The site on this target, an immunity protein 30 domain-containing protein from Eubacteriales, is largely helical and rich in carboxylates, with aromatic and basic side chains among them. A binder must cover this surface while compensating its polar groups for the water they lose. All structures and outcomes below are computed, and none has been tested experimentally.

Target sequence: MKENVMRLVVLGKIPNDNDMSDELFNQYDELIQMDEPLTFEEAELLITLFSDDCDDLNWGLLHTIESVGCNNIERYRKLISKCNNPEFRETLEIRLNNTLEKNK

Starting antibody Fv: VH: EVQLVESGGGLVQPGGSLRLSCAASGFTLSNYDMHWVRQAPGKGLEWVASIYFPMDSTSYADSVKGRFTISADTSKNTAYLQMNSLRAEDTAVYYCARVGGGSEGVSPSGNFLAYWGQGTLVTVSS VL: DIQMTQSPSSLSASVGDRVTITCRASQSTHRALAWYQQKPGKAPKLLIYSADKLPSGVPSRFSGSRSGTDFTLTISSLQPEDFATYYCQQRSPDTGWTFGQGTKVEIK

Predicted starting complex, target first:
């Protein structure tokens, strides 16, 4: 389990923009950036942490979730269906479908 | 030092094809989303295409769908834009661009284009 | 689709002037808006990210602000190197990248 993943789980769901200090924003931003791909177990811990409205950090988190890859398509679909933000859940699904069409 | 270098631009007739390259150095290409943005002479910026790793998910502006293909060769740390069925309105400087990372003191991954190449000119003219 | 409307499309100013450029998004992006500076013959440069944050190396005379869907870039005291075209930009989950049409800042 990556240290950044454990620290993000402790911090919890990313706050809304209006409730977030610059310091907390930078802390989330730094932790979300990871050098190695997530495991599925790690991604399952993070998939529920999307903000209701902080799109900057949400995009970072989406990219990090996608690092897990979709070699197991059924497991990946199950993972992204658990996303707590409806807009970003739809985006994950669209981006998966784009991948599948490219590889068909 | 992060660097992006575009190449492959030139003069081409309408209906022709070109392949642009974006050679990346100072970072591993597949750790970041990569984008092509173009600028017609005297005009503003227009997003063209994106590739998202590791799944190689791609998306395209409506103006280029079906004609342009973005790809990457991670062993060469290089992204590509294959442009087919070129039209006069495709005349532009083409930039490749990379998002920033939190540790780089710029922006969250995936949102803002922190690094740009110098651009390569594509001219589509009879 | 999200649309970005910049104003003004151009302005003339003198060194030392306070310059304000606005960008209105057709939908809320919360903080997901950037400003880019572009000089003739050069690639754009990221100037402001997340509506009001400065990348390392950007001079403190540049600032950004947000009020709802209205975003403002301010140059507190215009310098000779600030004569350029400025673009706002946003990204949404579904539509990719959208740029404003640009604001050219010219010497008076």
């Amino acid at each position: 389990m990556k240290e950044n993943v454990m620290r993000l789980v402790v911090l919890g769901k990313i706050p809304n923009d209006n409730d977030m200090s610059d310091e907390l924003f930078n802390q989330y931003d730094e932790l979300i950036q990871m050098d190695e791909p997530l495991t599925f177990e790690e991604a399952e811990l993070l998939i529920t942490l999307f903000s209701d409205d902080c799109d900057d950090l949400n995009w970072g988190l989406l990219h990090t979730i996608e690092s897990v890859g979709c070699n197991n398509i059924e497991r990946y679909r199950k993972l992204i269906s658990k996303c707590n933000n409806p807009e970003f859940r739809e985006t994950l699904e669209i981006r998966l479908n784009n991948t599948l069409e490219k590889n068909k | 030092e992060v660097q992006l270098v575009e190449s492959g631009g030139g003069l081409v007739q309408p209906g022709g094809s070109l392949r642009l390259s974006c050679a990346a150095s100072g970072f591993t290409l597949s750790n970041y989303d990569m984008h092509w943005v173009r600028q017609a002479p005297g005009k503003g910026l227009e997003w063209v295409a994106s590739i998202y790793f590791p799944m190689d998910s791609t998306s395209y502006a409506d103006s280029v769908k079906g004609r342009f293909t973005i790809s990457a060769d991670t062993s060469k740390n290089t992204a590509y834009l294959q442009m087919n069925s070129l039209r006069a309105e495709d005349t532009a400087v083409y930039y490749c661009a990379r998002v920033g990372g939190g540790s780089e003191g710029v922006s969250p991954s995936g949102n803002f284009l922190a690094y740009w190449g110098q651009g390569t000119l594509v001219t589509v003219s009879s | 689709d999200i649309q970005m409307t910049q104003s003004p499309s151009s302005l003339s100013a003198s060194v030392g002037d306070r310059v304000t450029i606005t960008c209105r998004a057709s939908q809320s992006t919360h903080r997901a808006l950037a400003w880019y500076q572009q000089k003739p013959g050069k690639a754009p440069k990221l100037l402001i990210y997340s509506a009001d944050k400065l990348p390392s190396g950007v001079p403190s005379r540049f600032s950004g602000s947000r009020s709802g869907t209205d975003f403002t870039l301010t140059i507190s005291s215009l310098q000779p190197e600030d004569f350029a075209t400025y673009y706002c930009q946003q990204r949404s989950p579904d539509t990719g990248w959208t740029f404003g049409q640009g604001t050219k800042v010219e010497i008076k």

Numbering runs sequentially along each chain. Binder residues are marked heavy or light, and unmarked residues belong to the target. Each candidate is built on and compared with the reference, the best design so far, which is initially the starting Fv.

## Candidate 1

Heavy Gly102Arg puts a long cation in CDR-H3, where the glycine grazes Gln33. The candidate is expected to be a weaker binder and is set aside. It has no reliable pose, so contacts cannot explain why.

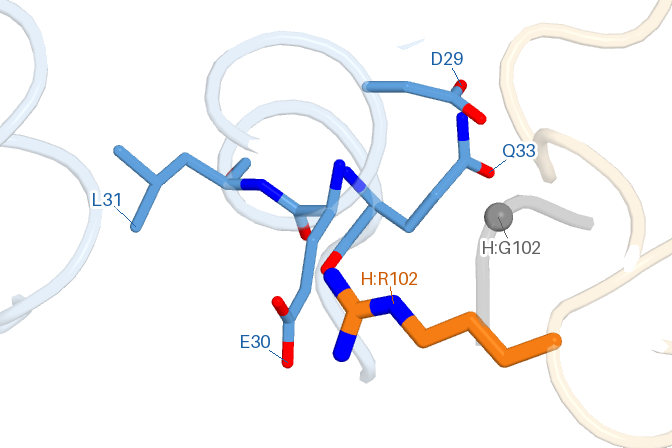
Heavy Gly102Arg is overlaid on the reference pose near Asp29, Glu30 and Gln33, with the old side chain gray, the new one orange and target residues blue. Each close-up shows one of several predicted models, with close polar atoms joined by dashes; the text counts only contacts that most of the models share.

## Candidate 2

Light Ala32Tyr enlarges a CDR-L1 residue that rests against Asp55 and Asp56. The modelled interface deteriorates sharply. No dependable pose emerges, but the ring may be too large for this space.

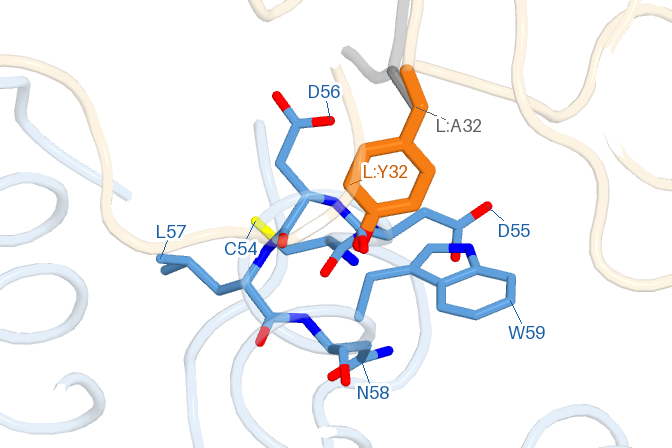
Light Ala32Tyr is overlaid on the reference pose near Asp55, Asp56 and Trp59.

## Candidate 3

In heavy Ser57Pro/Gly102Ala with light Ser50Thr, the CDR-H2 serine hydrogen-bonds to Arg95 and Thr99, the glycine skims Gln33, and the CDR-L2 serine bonds to Asp56. Weaker binding is expected, and the pose is uncertain. Proline removes both a hydroxyl and a backbone NH, a plausible cost that cannot be separated from the other changes.

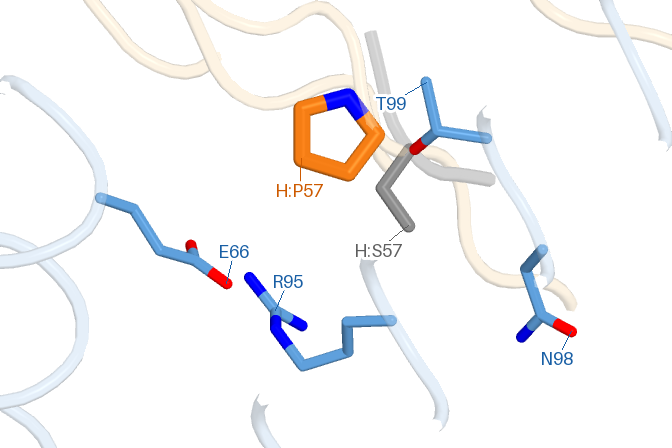
Heavy Ser57Pro is shown with Arg95, Asn98 and Thr99.

## Candidate 4

Heavy Asn111Ala with light Arg31Tyr replaces an amide that bonds to Asp56 and lies against Trp59, and an arginine touching Asp17. The modelled interface deteriorates. The binder cannot be placed with confidence, though losing a hydrogen-bond donor and a cation could both matter on an acidic surface.

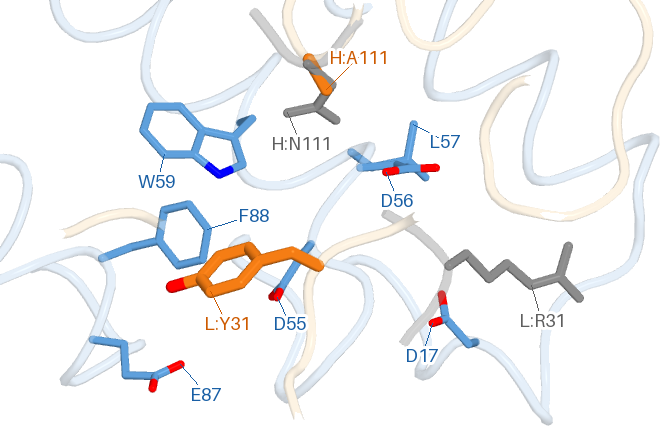
Light Arg31Tyr and heavy Asn111Ala are overlaid on the reference pose near Asp17, Asp56 and Trp59.

## Candidate 5

Heavy Asp33Glu/Pro108Arg lengthens a CDR-H1 acid bonded to His63 and replaces a CDR-H3 proline contacting Phe25, Asp29 and Asp56. This candidate is expected to be a much stronger binder and becomes the reference.

Heavy Glu33 keeps the His63 bond and forms a salt bridge with Arg95, presumably through its extra methylene's reach. Heavy Arg108 lies against Gln33 and bonds through its backbone to Asp29, while heavy Tyr52 moves from Arg95 to His63 and Glu66. Either change, or both, may account for the gain.

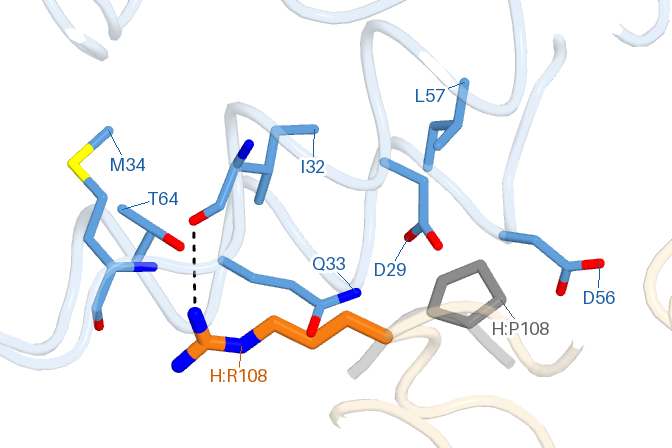
Heavy Pro108Arg is shown with Asp29, Gln33 and Asp56.

## Candidate 6

Heavy Ser59Ala/Ser107Asn alters one serine at the edge of Asn98 and another against Phe25. The modelled interface is about as good as before, and the reference stays. Heavy Ala59 still skims Asn98, and heavy Asn107 only brushes Gln33. Heavy Arg108 loses its Asp29 bond, perhaps offset by added contacts at Asp56.

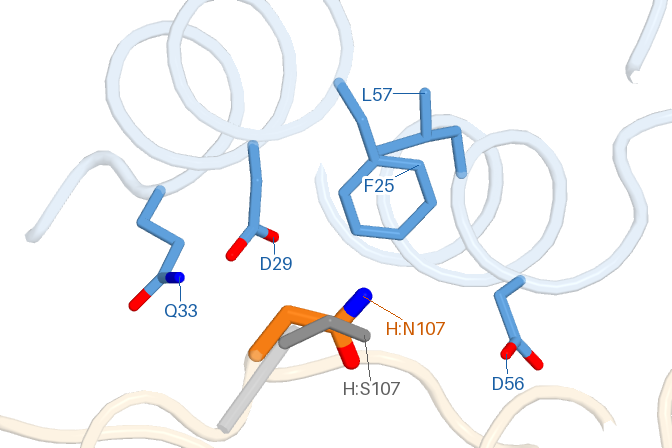
Heavy Ser107Asn is shown with Phe25, Asp29 and Gln33.

## Candidate 7

Heavy Ser107Pro changes only the serine against Phe25. The modelled interface improves, and the proline is carried forward. It maintains the Phe25 contact, while heavy Ser109 gains hydrogen bonds to Asp29 and Gln33 and heavy Asn111 gives up bonds to Asp55 and Asp56. Proline probably restrains the loop while offering the aromatic ring a nonpolar surface.

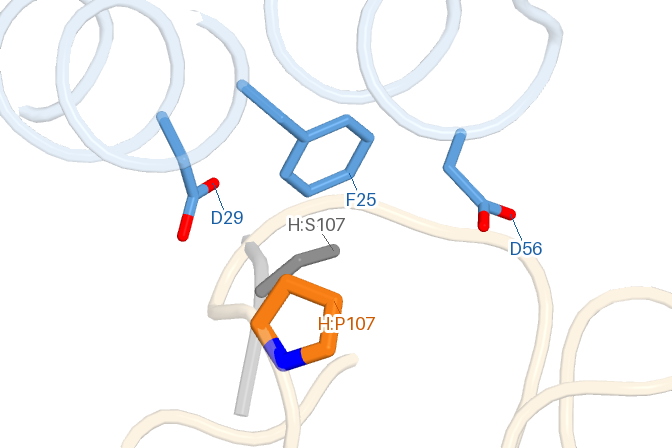
Heavy Ser107Pro is shown with Phe25, Asp29 and Asp56.

## Candidate 8

Heavy Pro54Val/Thr58Asn/Ser109Val replaces a proline grazing Glu66 and Ser67, a threonine against Lys102, and the serine bonded to Asp29 and Gln33. The result is expected to be a weaker binder. Heavy Val54 contacts Ser67 and heavy Asn58 stays on Lys102. Heavy Val109 keeps the backbone bond to Asp29 but cannot make the hydroxyl's bonds, a likely source of the loss.

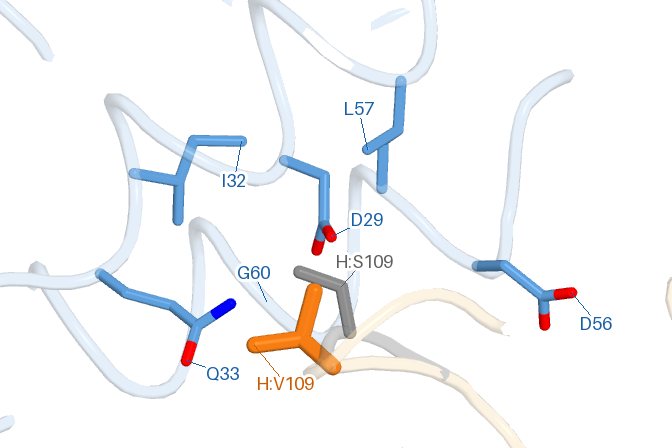
Heavy Ser109Val is shown with Asp29, Gln33 and Gly60.

## Candidate 9

Light Ala32Tyr returns on the present reference, where the alanine only brushes Asp55. A far weaker binder is expected. The tyrosine contacts Phe25 and Asp56 and bonds to Asp29, but the Fv shifts, and heavy Glu33 and heavy Ser57 lose their bonds to Arg95. The ring appears to fit only at the expense of heavy-chain contacts.

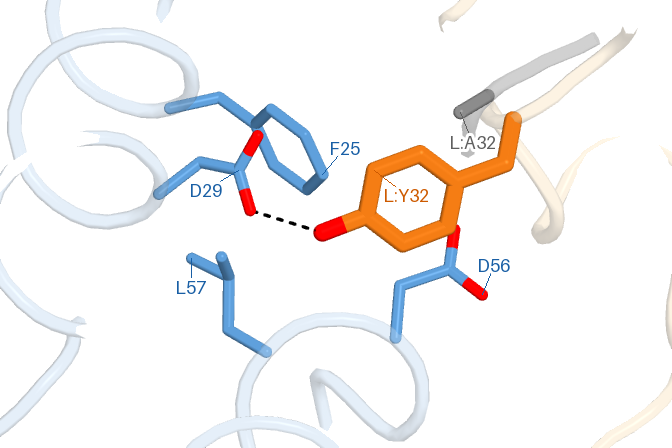
Light Ala32Tyr is shown with Phe25, Asp29 and Asp56, the old binder overlaid on the new pose.

## Candidate 10

Heavy Ser59Arg/Asn111Met with light Ser50Thr changes residues that respectively bond to Asn98, lie against Trp59 and bond to Asp56. The modelled interface deteriorates greatly. In a shifted pose, light Thr50 retains its bond, but heavy Met111 moves to His63 and heavy Arg59 trades the Asn98 bond for a glancing contact with Arg95. Charge repulsion and the loss of the small amide may both contribute.

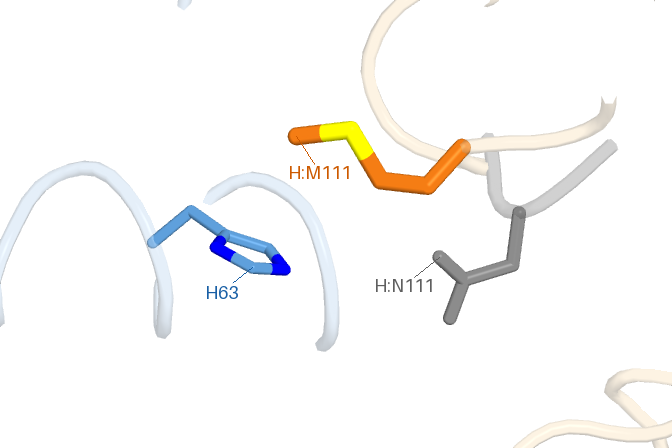
Heavy Asn111Met is shown with His63, the old binder overlaid on the new pose.

## Candidate 11

Heavy Pro107Arg/Asn111Met with light Arg91Leu replaces the proline on Phe25 and two residues against Trp59, of which the CDR-L3 arginine also sits near the like charge of Arg95. Binding is expected to be much weaker.

Heavy Arg107 forms a salt bridge with Asp29, and heavy Met111 contacts Trp59 and His63, but light Leu91 scarcely reaches Trp59 and the pose shifts. The new ion pair and the relief of repulsion apparently cannot make up for disturbed packing at the aromatic residues.

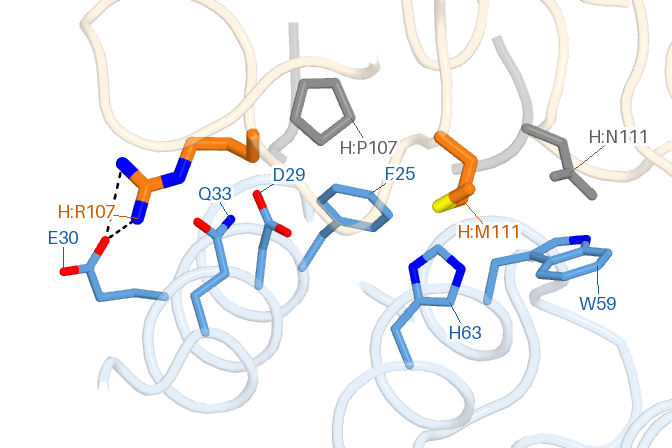
Heavy Pro107Arg/Asn111Met is shown with Phe25, Asp29, Trp59 and His63.

## Candidate 12

In heavy Pro54Phe/Arg108Tyr with light Ser50Lys, the original residues respectively skim Glu66 and Ser67, engage Asp29 and Gln33, and bond to Asp56. The modelled interface deteriorates severely, leaving no trustworthy pose. Crowding by the larger side chains is possible, but no single change can be blamed.

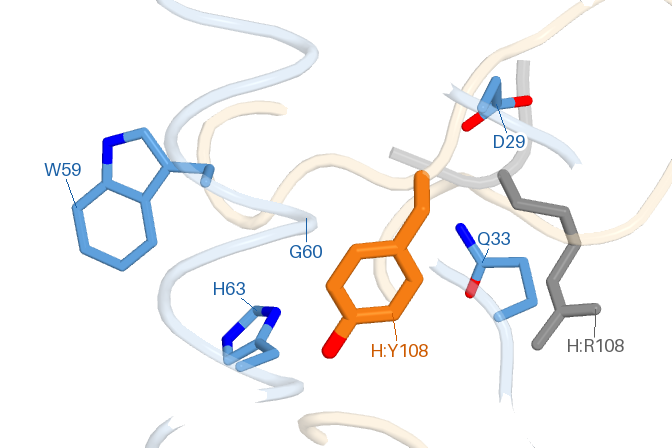
Heavy Arg108Tyr is overlaid on the reference pose near Asp29, Gln33 and Gly60.

## Candidate 13

Heavy Glu33Asp/Met55Ile shortens the acid paired with Arg95 and replaces a methionine nestled among Glu66, Gly69, Cys70, Tyr76 and Leu96. This is expected to be a weaker binder. Heavy Asp33 bonds to His63 without the salt bridge, and heavy Tyr52 returns to Arg95. Heavy Ile55 occupies much the same pocket but misses Tyr76 and Leu96. The reversal of contacts gained in candidate 5 suggests that the acid's length matters.

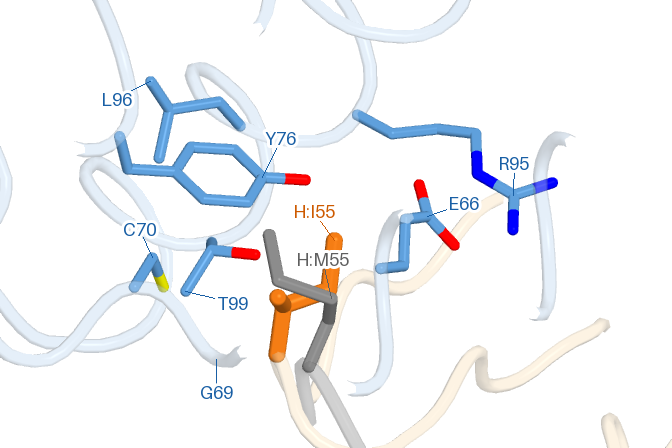
Heavy Met55Ile is shown with Glu66, Cys70, Tyr76 and Arg95.

## Candidate 14

Heavy Asp56Gln/Pro107Leu/Ser109Ile replaces an acid paired with Lys102, the proline on Phe25, and the serine bonded to Asp29 and Gln33. A much weaker binder is expected. Heavy Gln56 makes no salt bridge, heavy Leu107 leaves Phe25, and heavy Ile109 rests on Asp56 without hydrogen bonding. These losses probably add up.

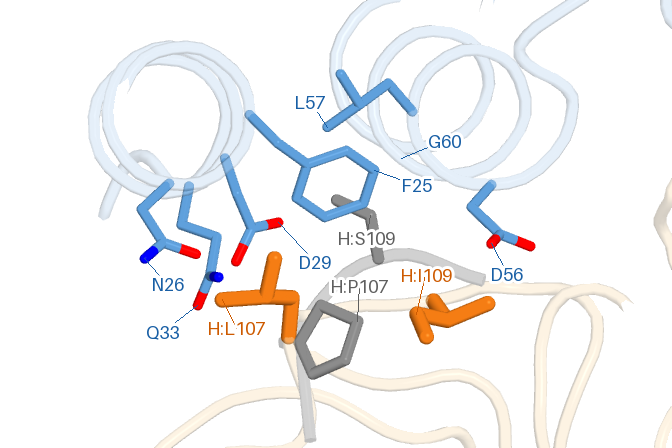
Heavy Pro107Leu/Ser109Ile is shown with Phe25, Asp29, Gln33 and Asp56.

## Candidate 15

Heavy Met55Ile/Gly102Arg with light Asp94Ala changes the methionine in the Cys70 pocket, a glycine now lacking steady contact, and an aspartate brushing Ile94 and Asn98. The modelled interface improves, and this candidate becomes the reference.

Heavy Arg102 hydrogen-bonds to Gln33 and forms a salt bridge with Asp35, while heavy Ser109 switches to Asp56. Heavy Ile55 fills the pocket, this time reaching Tyr76, and light Ala94 makes no steady contact. The arginine is a plausible contributor, but it is unfavorable alone in candidate 1, so any benefit likely depends on the remodelled loop or the accompanying changes.

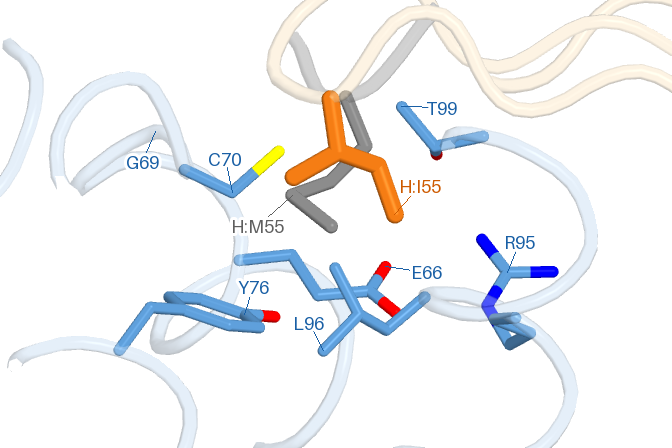
Heavy Met55Ile is shown with Glu66, Gly69, Cys70 and Tyr76.

## Candidate 16

Heavy Tyr52Asp/Gly110Ala/Phe112Tyr replaces the ring against His63 and Glu66, a glycine skimming Trp59 and His63, and a phenylalanine grazing Asp56. The modelled interface deteriorates markedly. Heavy Asp52 bonds to His63 and pairs with Arg95 but lies close to the like charge of Glu66. Heavy Ala110 and heavy Tyr112 engage Asp56, while heavy Arg102 loses its bonds to Gln33. Repulsion, lost aromatic packing and a disturbed CDR-H3 may outweigh the new bonds.

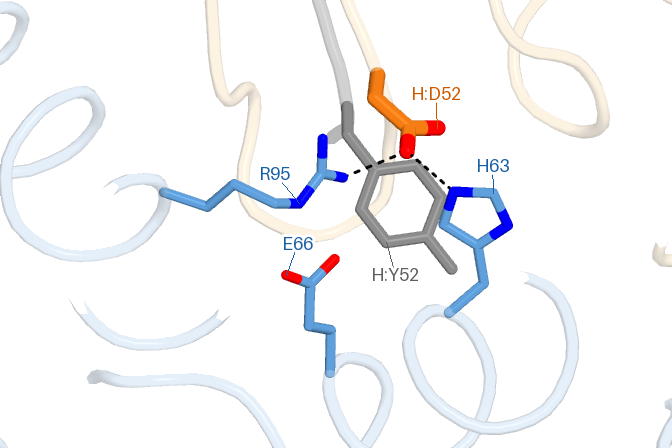
Heavy Tyr52Asp is shown with His63, Glu66 and Arg95.

## The final design

Candidate 15 is the best overall. It carries heavy Asp33Glu/Met55Ile/Gly102Arg/Ser107Pro/Pro108Arg and light Asp94Ala, has a confidently predicted interface, and is expected to be a much stronger binder than the starting Fv.

Final sequence: VH: EVQLVESGGGLVQPGGSLRLSCAASGFTLSNYEMHWVRQAPGKGLEWVASIYFPIDSTSYADSVKGRFTISADTSKNTAYLQMNSLRAEDTAVYYCARVGGRSEGVPRSGNFLAYWGQGTLVTVSS VL: DIQMTQSPSSLSASVGDRVTITCRASQSTHRALAWYQQKPGKAPKLLIYSADKLPSGVPSRFSGSRSGTDFTLTISSLQPEDFATYYCQQRSPATGWTFGQGTKVEIK

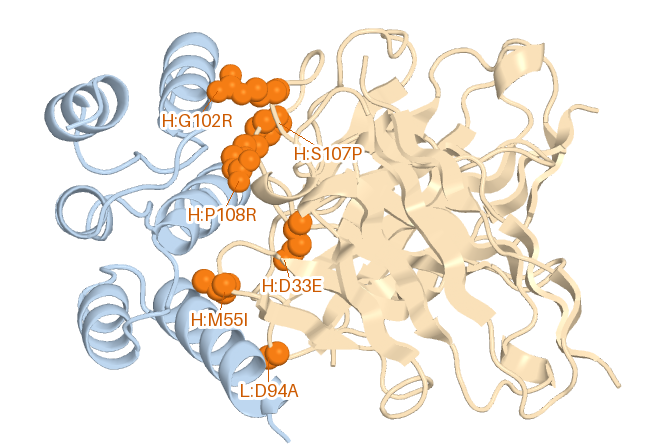
The final complex is shown with the target pale blue, the binder pale orange and side chains that differ from the start as orange spheres.

The predictions favor acids facing the target's basic residues: glutamate at heavy 33 for Arg95 and aspartate at heavy 56 for Lys102. Between these contacts and the surrounding helices, they favor tyrosine at heavy 52 against His63 and Glu66, and isoleucine or methionine at heavy 55 beside Cys70 and Tyr76.

On the acidic side, the favored design has proline at heavy 107 against Phe25 and arginines at heavy 108 and, in this context, heavy 102 near Gln33. Small polar side chains at heavy 109, heavy 111 and light 50 bond to Asp56, and light Arg91 covers Trp59. Most of these preferences are inferred from combined changes, and only the proline's benefit is isolated.

The clearest thing to avoid is tyrosine at light 32. More tentatively, the predictions disfavor nonpolar replacements at heavy 109 and heavy 111, an acid beside Glu66, and new salt bridges that come at the cost of established packing.